Reading a Nanobody Interface, One Mutation at a Time

How do you grip a surface that offers acid, base and aromatic rings within a few steps of one another? That is the problem at this site on the DUF6876 domain-containing protein from Dyadobacter psychrotolerans. Acidic side chains call for positive charge, a lysine calls for negative charge, and between them lie rings that reward close, greasy contact. A binder has to place each kind of chemistry over the right neighbor. Here the binder is a nanobody, which reaches out with three loops, CDR1, CDR2 and CDR3.

Every structure and every outcome below is computed, not measured, so real binding could turn out differently.

Target sequence: MRTEKLTKADLAEFTGTEQWYRHPIVKSTLYTDGIKYVAETAGAYWLIDEIAFQQTHPLVKNEEFQVWTLNVDLEQSKAVLTCDDGNDRIIYTKQISYTDFPLEEIKIYVTDNVILLPSEY
Starting nanobody: QVQLQESGGGLVQPGGSLRLSCAASGSIKRMRTLGWYRQAPGKQREQVATIRPEGTTDYADSVKGRFTISRDNAKNTVYLQMNSLKPEDTAVYYCNAQRMIRIGRYEDSWGQGTQVTVSS

Computed backbone of the complex, before any changes:
Amino acid sequence: MRTEKLTKADLAEFTGTEQWYRHPIVKSTLYTDGIKYVAETAGAYWLIDEIAFQQTHPLVKNEEFQVWTLNVDLEQSKAVLTCDDGNDRIIYTKQISYTDFPLEEIKIYVTDNVILLPSEY
Amino acid sequence: QVQLQESGGGLVQPGGSLRLSCAASGSIKRMRTLGWYRQAPGKQREQVATIRPEGTTDYADSVKGRFTISRDNAKNTVYLQMNSLKPEDTAVYYCNAQRMIRIGRYEDSWGQGTQVTVSS
């Protein structure tokens, strides 16, 4: 059965995780059932990869609690990915020249080497 | 457990303003929820306002538009700005921090409370 397109309501249904999945390259980083769902449903493993790769960057890895935000211009298929410290201080920004990610915004937490949805925290 | 200490309570006239502060003995950055609760004499403690790490807030209907919760992670302090105060806001106000100790398990820390009295 074909999976339906990702919606905000789908994200809210993930209130915890049964399994932790290891990132295949940044092996100290894990992600949750909700993040796996986002990656598969939206074709967004690239987003998970970007977040995981940035965990090796000094400014990012030194933040014990990270809020990642992807803001998408759905009409132009462009996006901006940011990381902040949970107190509105931006510590990383990347322009995404093309994405078909289906939501205007998604927020993702990283803490204790785990990438997770806010609803799972 | 983090230790929480409220301050800023007192006596104020109807229509006045107060700002409550809650100082934490440790980091509040990772708290699942930070909040303010209140208890009037003879009543049950009720939620006033909460804030989550990403900034999402929740307010009791009786205080919406008048009260604002905020946080300063660098100072490990939570605030409640109370405007347009009414006699029915009279209560002991408690600071709460909820920490995730493992998935599905949370631990609450409570302050000792600060008295807010609204009367002419």
């Amino acid at each position: 059965m074909r999976t339906e397109k990702l919606t905000k309501a789908d994200l809210a249904e993930f209130t915890g995780t049964e399994q932790w999945y290891r990132h295949p390259i940044v092996k100290s980083t894990l992600y949750t059932d909700g993040i796996k769902y986002v990656a598969e449903t939206a074709g967004a493993y690239w987003l998970i990869d970007e977040i995981a790769f940035q965990q090796t960057h000094p400014l990012v890895k030194n933040e014990e609690f990270q809020v990642w935000t992807l803001n998408v211009d759905l009409e132009q298929s462009k996006a901006v990915l940011t990381c902040d410290d949970g107190n509105d201080r931006i510590i990383y920004t990347k322009q995404i020249s093309y994405t078909d990610f289906p939501l205007e915004e998604i927020k993702i937490y990283v803490t204790d080497n785990v990438i997770l949805l806010p609803s799972e925290y | 457990q983090v230790q929480l200490q409220e301050s800023g309570g007192g006596l104020v006239q109807p229509g006045g303003s107060l700002r409550l502060s809650c100082a934490a003995s440790g980091s509040i950055k990772r708290m699942r929820t930070l909040g303010w609760y209140r208890q009037a004499p003879g009543k049950q403690r009720e939620q006033v306002a909460t804030i989550r790490p990403e900034g999402t807030t929740d307010y009791a209907d009786s205080v919406k538009g008048r009260f604002t919760i905020s946080r300063d992670n660098a100072k490990n302090t939570v605030y409640l700005q109370m405007n347009s105060l009414k006699p029915e806001d009279t209560a002991v106000y408690y600071c709460n921090a909820q920490r995730m100790i493992r998935i599905g398990r949370y631990e609450d820390s409570w302050g000792q409370g600060t008295q807010v009295t609204v009367s002419s």

Numbering simply counts along each chain. In the starting model, the binder's K29 and R30 (CDR1) form salt bridges with the target's E63 and D112. E54 (CDR2) hydrogen-bonds to Y109, while P53 sits against F65, Y109 and Y121. In CDR3, M100 meets Y121 and I103 meets W20. Each variant below changes the parent sequence, meaning the best design so far.

What happens with T33→S in CDR1? The two side chains share a hydroxyl, and serine is one methyl smaller. T33 has no steady contact with the target.

Prediction: the variant comes out behind, and the parent sequence stays. The model does not place S33 reliably, and with no contact at stake to begin with, the interface offers no explanation.

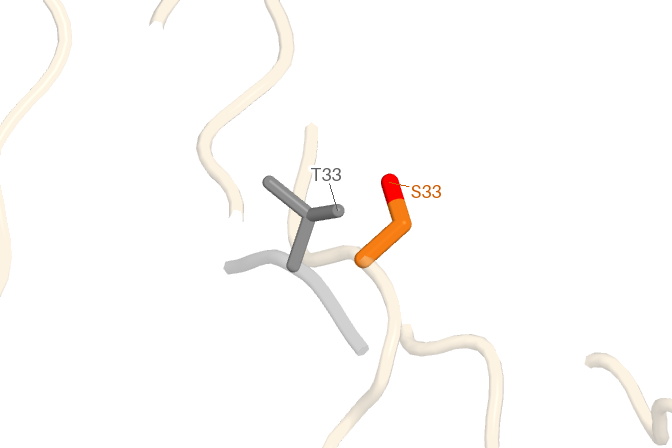
Close-up of T33→S, with the old side chain in gray and the new one in orange; no target residue (blue) is close enough to be drawn. Dashes in these pictures mark polar contacts in a single prediction; a bond that most other predictions lack is treated as absent in the text.

Does a negative charge help at the base of CDR3? Q98→E swaps a neutral amide for an acid of similar size. Q98 makes no steady contact with the target.

Prediction: this one also falls behind, so the parent sequence is unchanged. E98 has no dependable modelled position, and the contacts do not say why the charge costs anything.

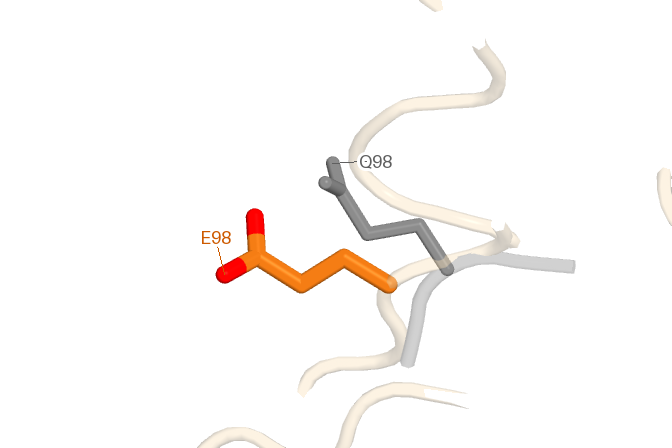
Close-up of Q98→E; no target residue is close enough to be drawn.

Can CDR1 reverse its charge at position 30? R30→D replaces a long positive side chain with a short negative one. R30 lies against F65 and forms a salt bridge with D112, and its backbone hydrogen-bonds to Y121.

Prediction: binding is weaker, and R30 stays. The pose of D30 is uncertain, but a likely reason is charge: an acid cannot pair with the target's D112 and would tend to repel it.

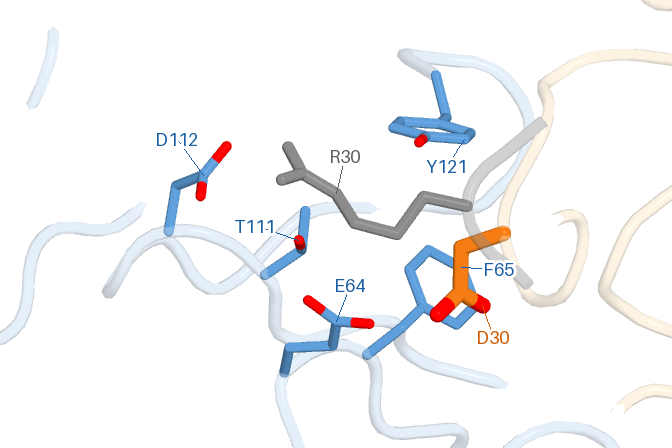
Close-up of R30→D, the variant laid onto the earlier design's pose, with target residues E64, F65, T111, D112 and Y121.

How much rests on the acid in CDR2? E54→A trims the side chain to a methyl group. E54 sits against K107 and Y109 and hydrogen-bonds to Y109 through both its side chain and its backbone.

Prediction: the variant ranks below the parent sequence, which is kept. A54 is not confidently placed. Alanine has neither the charge nor the polar group that glutamate offers K107 and Y109, which probably accounts for the loss.

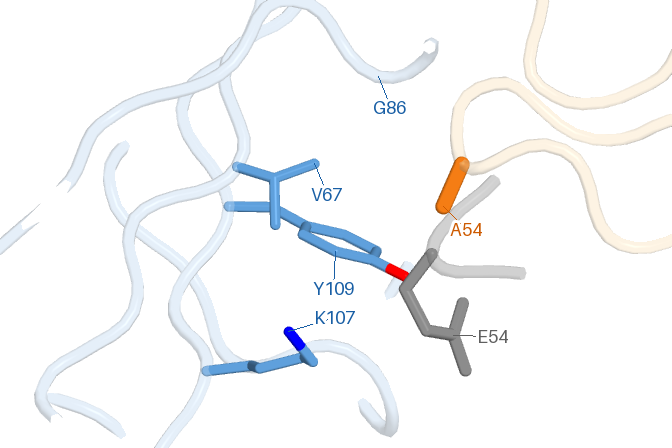
Close-up of E54→A, with target residues V67, G86, K107 and Y109.

What do three mutations do together: T33→S, G55→N in CDR2 and R102→T in CDR3? None of the three original residues has a steady contact with the target.

Prediction: the trio comes out ahead and becomes the new parent sequence. S33 and N55 still touch nothing steadily, and T102 only grazes W20. The changes appear elsewhere: E54 gains a salt bridge with K107, and I103 moves from W20 to G16 and T17, while R52 and N73 lose hydrogen bonds to the target's backbone. S33 trailed on its own, but the benefit cannot be assigned to either partner or to the combination.

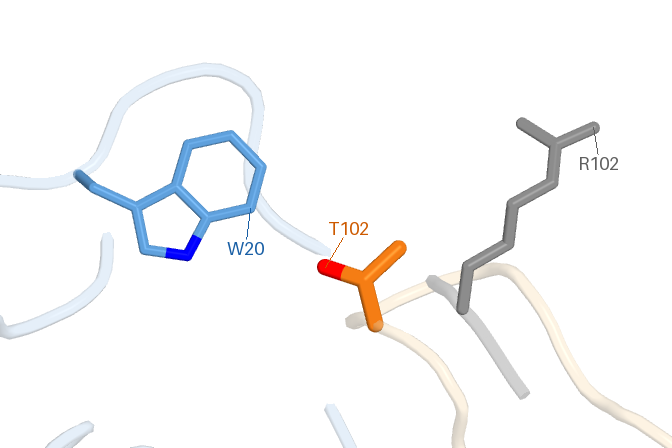
Close-up of R102→T, with target residue W20.

Can other side chains do the work of three basic ones? This variant combines K29→Y, R32→K and R52→K. K29 pairs with E63, R32 contacts Y121 and hydrogen-bonds to its backbone, and R52 makes only slight contact with Y121.

Prediction: the set falls behind, and none of it is kept. Y29 now rests on N87, K32 keeps both of its predecessor's contacts, and K52 has no steady one. R30 also loses contact with E64, and I103 with G16 and T17. Losing the positive charge opposite E63 may be part of the cost, but the three mutations cannot be separated.

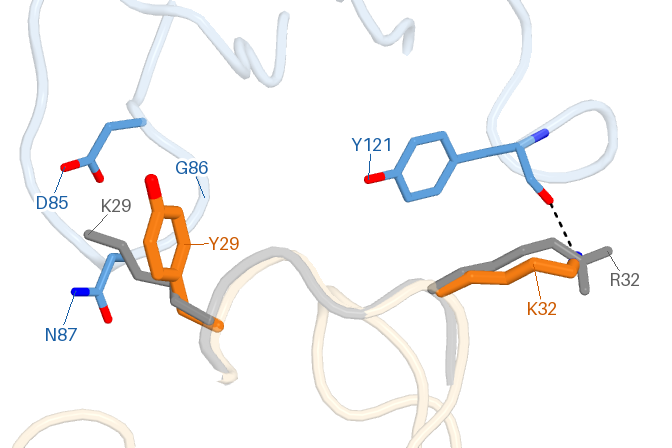
Close-up of K29→Y and R32→K, the old binder laid onto the new pose, with target residues D85, G86, N87 and Y121.

Would a greasy side chain suit position 32, beside an aromatic ring? R32→I tests it. R32 contacts Y121 and hydrogen-bonds to its backbone.

Prediction: far weaker binding, so R32 remains. I32 has no trustworthy placement. One inference is that bulk without a polar group is a poor match for this spot.

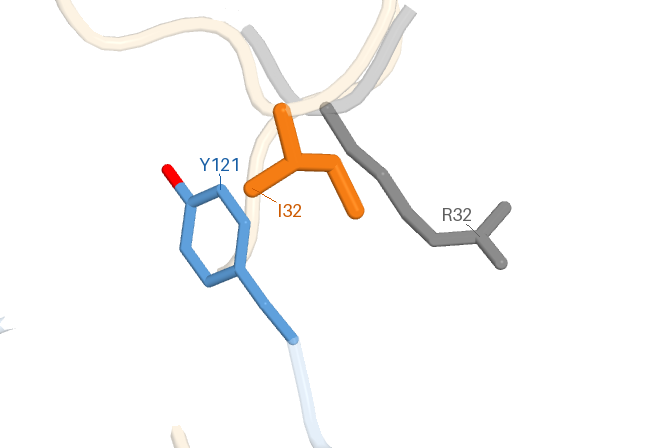
Close-up of R32→I, with target residue Y121.

Could a large aromatic ring replace the acid at position 54? E54→W tries it. In the current parent sequence, E54 touches V67, forms a salt bridge with K107 and hydrogen-bonds to Y109.

Prediction: the variant lands far behind, and E54 is retained. The model is unsure where W54 goes. Tryptophan carries no negative charge to pair with K107, a likely contributor to the drop.

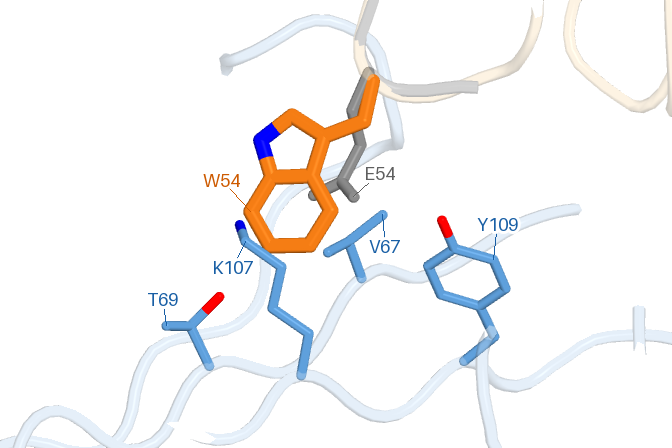
Close-up of E54→W, the variant laid onto the earlier design's pose, with target residues V67, T69, K107 and Y109.

Does more hydrophobic surface near W20 help? T102→I offers it. T102 only grazes that ring.

Prediction: the variant comes out behind, and T102 stays. I102 does settle against W20 in the model, so the contact improves while the ranking drops. The contacts leave that unexplained.

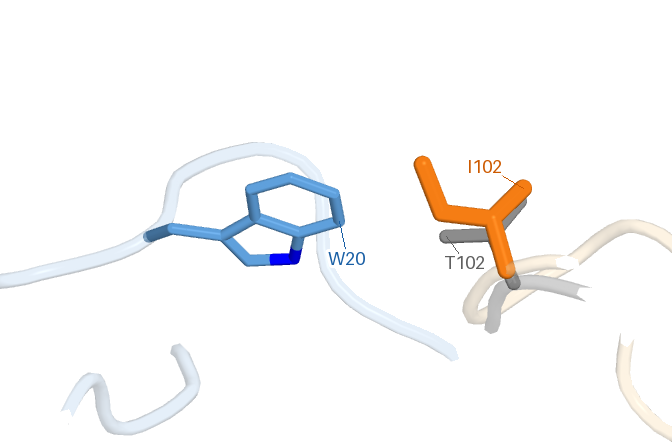
Close-up of T102→I, with target residue W20.

What if position 32 is cut back to a methyl group? R32→A removes both the length and the charge. R32 contacts Y121 and hydrogen-bonds to its backbone.

Prediction: the variant comes out ahead, and A32 joins the parent sequence. A32 still touches Y121, and the side chain of Y106 in CDR3 now hydrogen-bonds to the backbone of Y121. Perhaps a small residue leaves room for that contact.

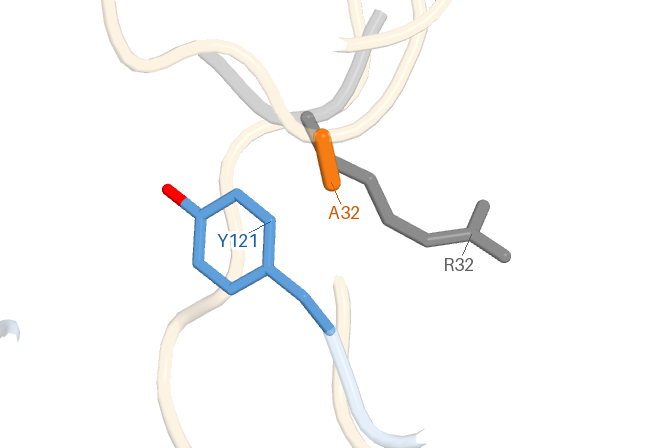
Close-up of R32→A, with target residue Y121.

Can an aromatic side chain take over from arginine at position 52? The mutation is R52→Y. The side chain of R52 hydrogen-bonds to the backbone of Y121.

Prediction: binding is much weaker, and R52 is kept. Y52 cannot be placed with confidence. Tyrosine is polar too, but it is uncharged and rigid, and probably a poor stand-in for a long, flexible side chain.

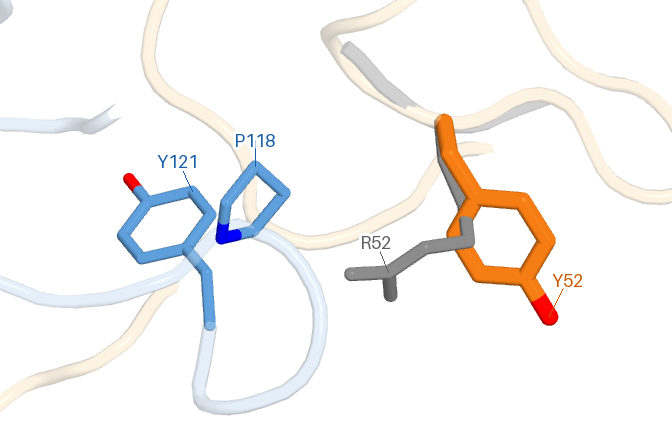
Close-up of R52→Y, the variant laid onto the earlier design's pose, with target residues P118 and Y121.

Does one methylene matter at the tip of CDR3? I103→V removes it while staying hydrophobic. I103 touches G16, T17, T32 and L116.

Prediction: the variant moves ahead, and V103 enters the parent sequence. V103 keeps G16 and T17 but gives up T32 and L116. Fewer contacts with a better ranking is not something the interface explains; a slimmer side chain may simply fit more easily.

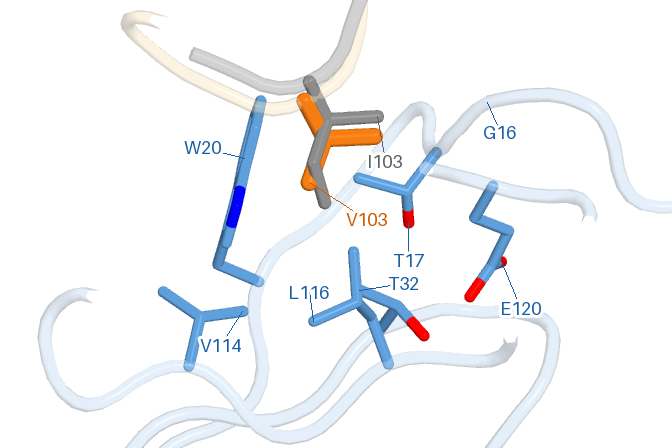
Close-up of I103→V, with target residues G16, T17, W20, T32, V114, L116 and E120.

What does a more hydrophobic set bring: R30→Y, A32→P and P53→L? R30 touches F65, bonds to T111 and D112, and hydrogen-bonds to Y121 through its backbone. A32 contacts Y121, and P53 contacts F65, Y109 and Y121.

Prediction: the set is far behind, and all three mutations are dropped. P32 and L53 keep the earlier contacts. Y30 keeps F65 and the backbone bond, and adds a bond to the backbone of D85, but loses T111 and D112. K29 also loses its salt bridge with E63. Fewer charge pairs may explain the drop, though no single mutation can be blamed.

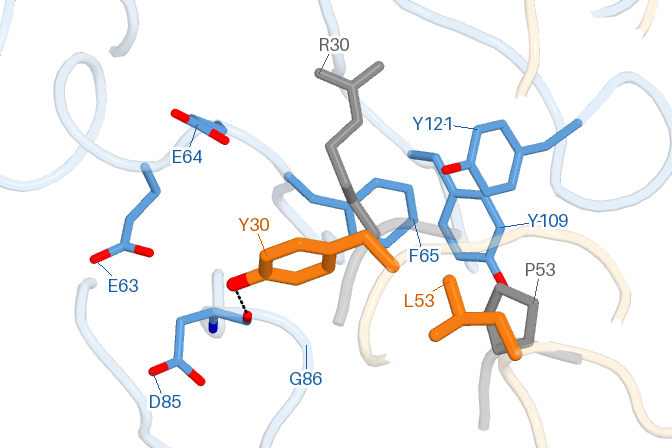
Close-up of R30→Y and P53→L, with target residues E63, E64, F65, D85, G86, Y109 and Y121.

Can position 32 grow again from its smaller side chain? A32→I asks. A32 touches Y121.

Prediction: far weaker binding, and A32 stays. I32 again lacks a reliable pose. As with the earlier isoleucine, nonpolar bulk looks like the likely problem here.

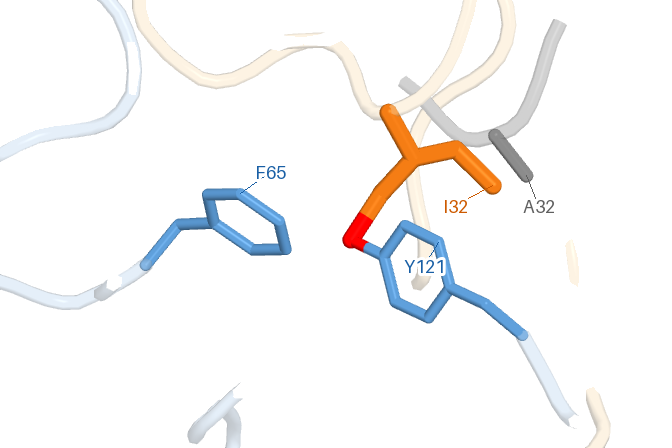
Close-up of A32→I, with target residues F65 and Y121.

How does a reshuffle of polarity fare: R30→Q, P53→R and E54→D? R30 pairs with D112, P53 lies against F65, Y109 and Y121, and E54 pairs with K107 and hydrogen-bonds to Y109.

Prediction: the variant is far behind, and the parent sequence holds. None of the three new side chains is placed confidently. Glutamine cannot form R30's salt bridge, which may contribute, but the shares of the three are unknown.

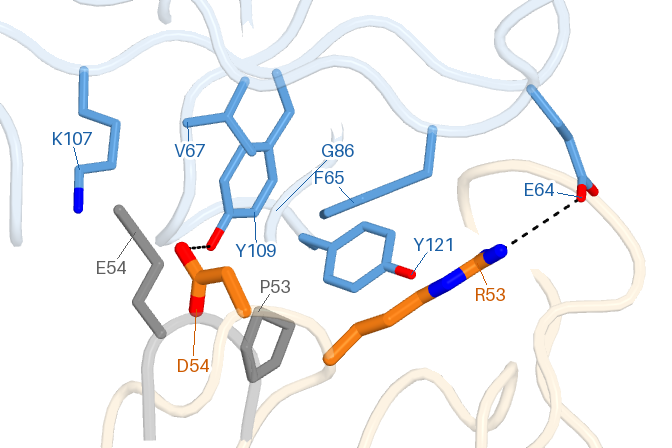
Close-up of E54→D and P53→R, with target residues E64, F65, V67, G86, K107, Y109 and Y121.

Would a polar ring work at the tip of CDR3? V103→H tries one. V103 sits against G16 and T17.

Prediction: the variant drops far behind, and V103 remains. H103 turns to W20 instead, while R30 loses its hydrogen bond to T111 and M100 its contact with L116. A bulkier, more polar side chain probably suits the G16 and T17 surface less well.

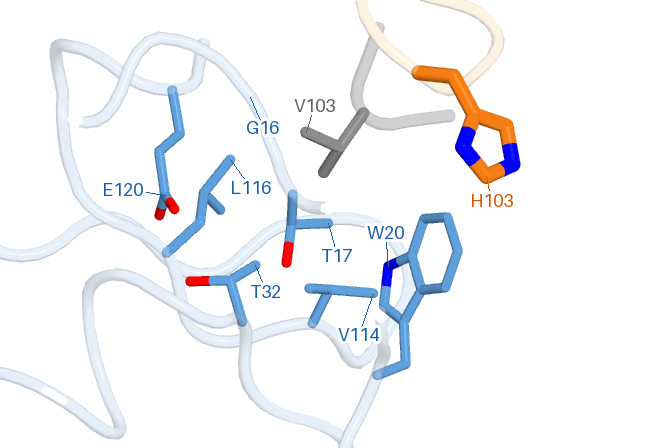
Close-up of V103→H, with target residues G16, T17, W20, T32, V114, L116 and E120.

What about K29→R, E54→A and T102→D together? K29 pairs with E63 and reaches the backbone of D85, E54 pairs with K107, and T102 grazes W20.

Prediction: binding is far weaker, and none of the three is adopted. Their poses are all unreliable. Losing the acid opposite K107 is a plausible part of it, since E54→A also trailed alone, but the other two mutations remain untested by themselves.

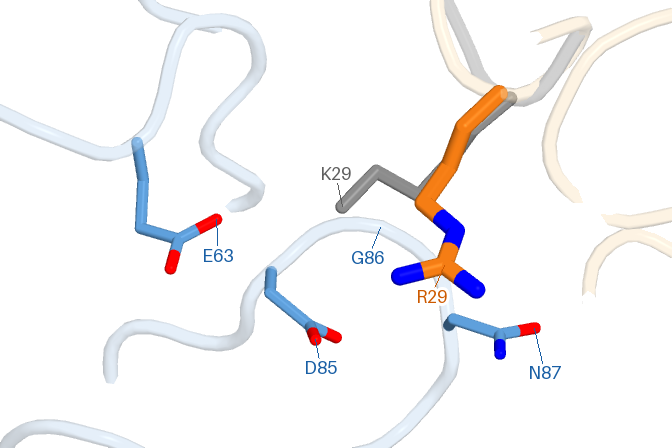
Close-up of K29→R, the variant laid onto the earlier design's pose, with target residues E63, D85, G86 and N87.

The best design overall therefore carries T33→S, G55→N, R102→T, R32→A and I103→V. It is predicted to bind far better than the starting nanobody, with moderate confidence in the modelled interface.

Final nanobody: QVQLQESGGGLVQPGGSLRLSCAASGSIKRMASLGWYRQAPGKQREQVATIRPENTTDYADSVKGRFTISRDNAKNTVYLQMNSLKPEDTAVYYCNAQRMITVGRYEDSWGQGTQVTVSS

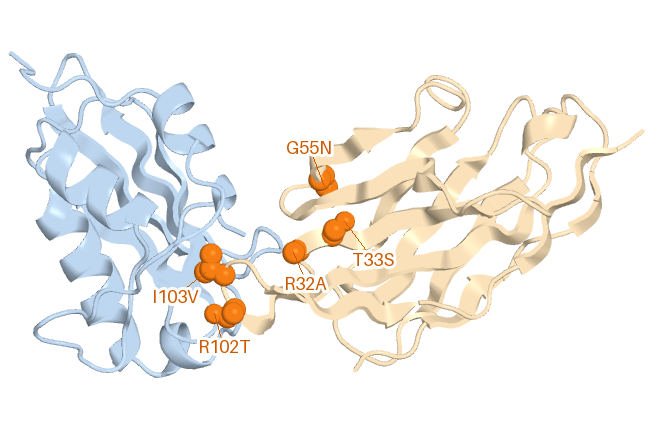
The whole final complex, with the target in pale blue, the binder in pale orange, and the side chains that differ from the start as orange spheres.

So what does this target want from a binder? The predictions favor charges matched to their partners. Position 30 wants a positive side chain facing D112, and an acid there trails. Position 54 wants glutamate near K107 and Y109: alanine and tryptophan both fall behind alone, and aspartate was seen only in a group. Lysine at 29, opposite E63, looks worth keeping, though its replacements were never tried alone. Arginine is favored at 52, where tyrosine does badly.

Beside Y121, position 32 wants something small: alanine leads, and isoleucine fails twice. Position 103 favors a compact hydrophobic residue, with valine ahead of isoleucine and histidine far behind. Proline at 53 keeps good company with F65, Y109 and Y121, but was changed only alongside other residues. The things to avoid are reversed or missing charge at 30 and 54, nonpolar bulk at 32, and the assumption that more contact means a better design: I102 gained a contact and still ranked lower.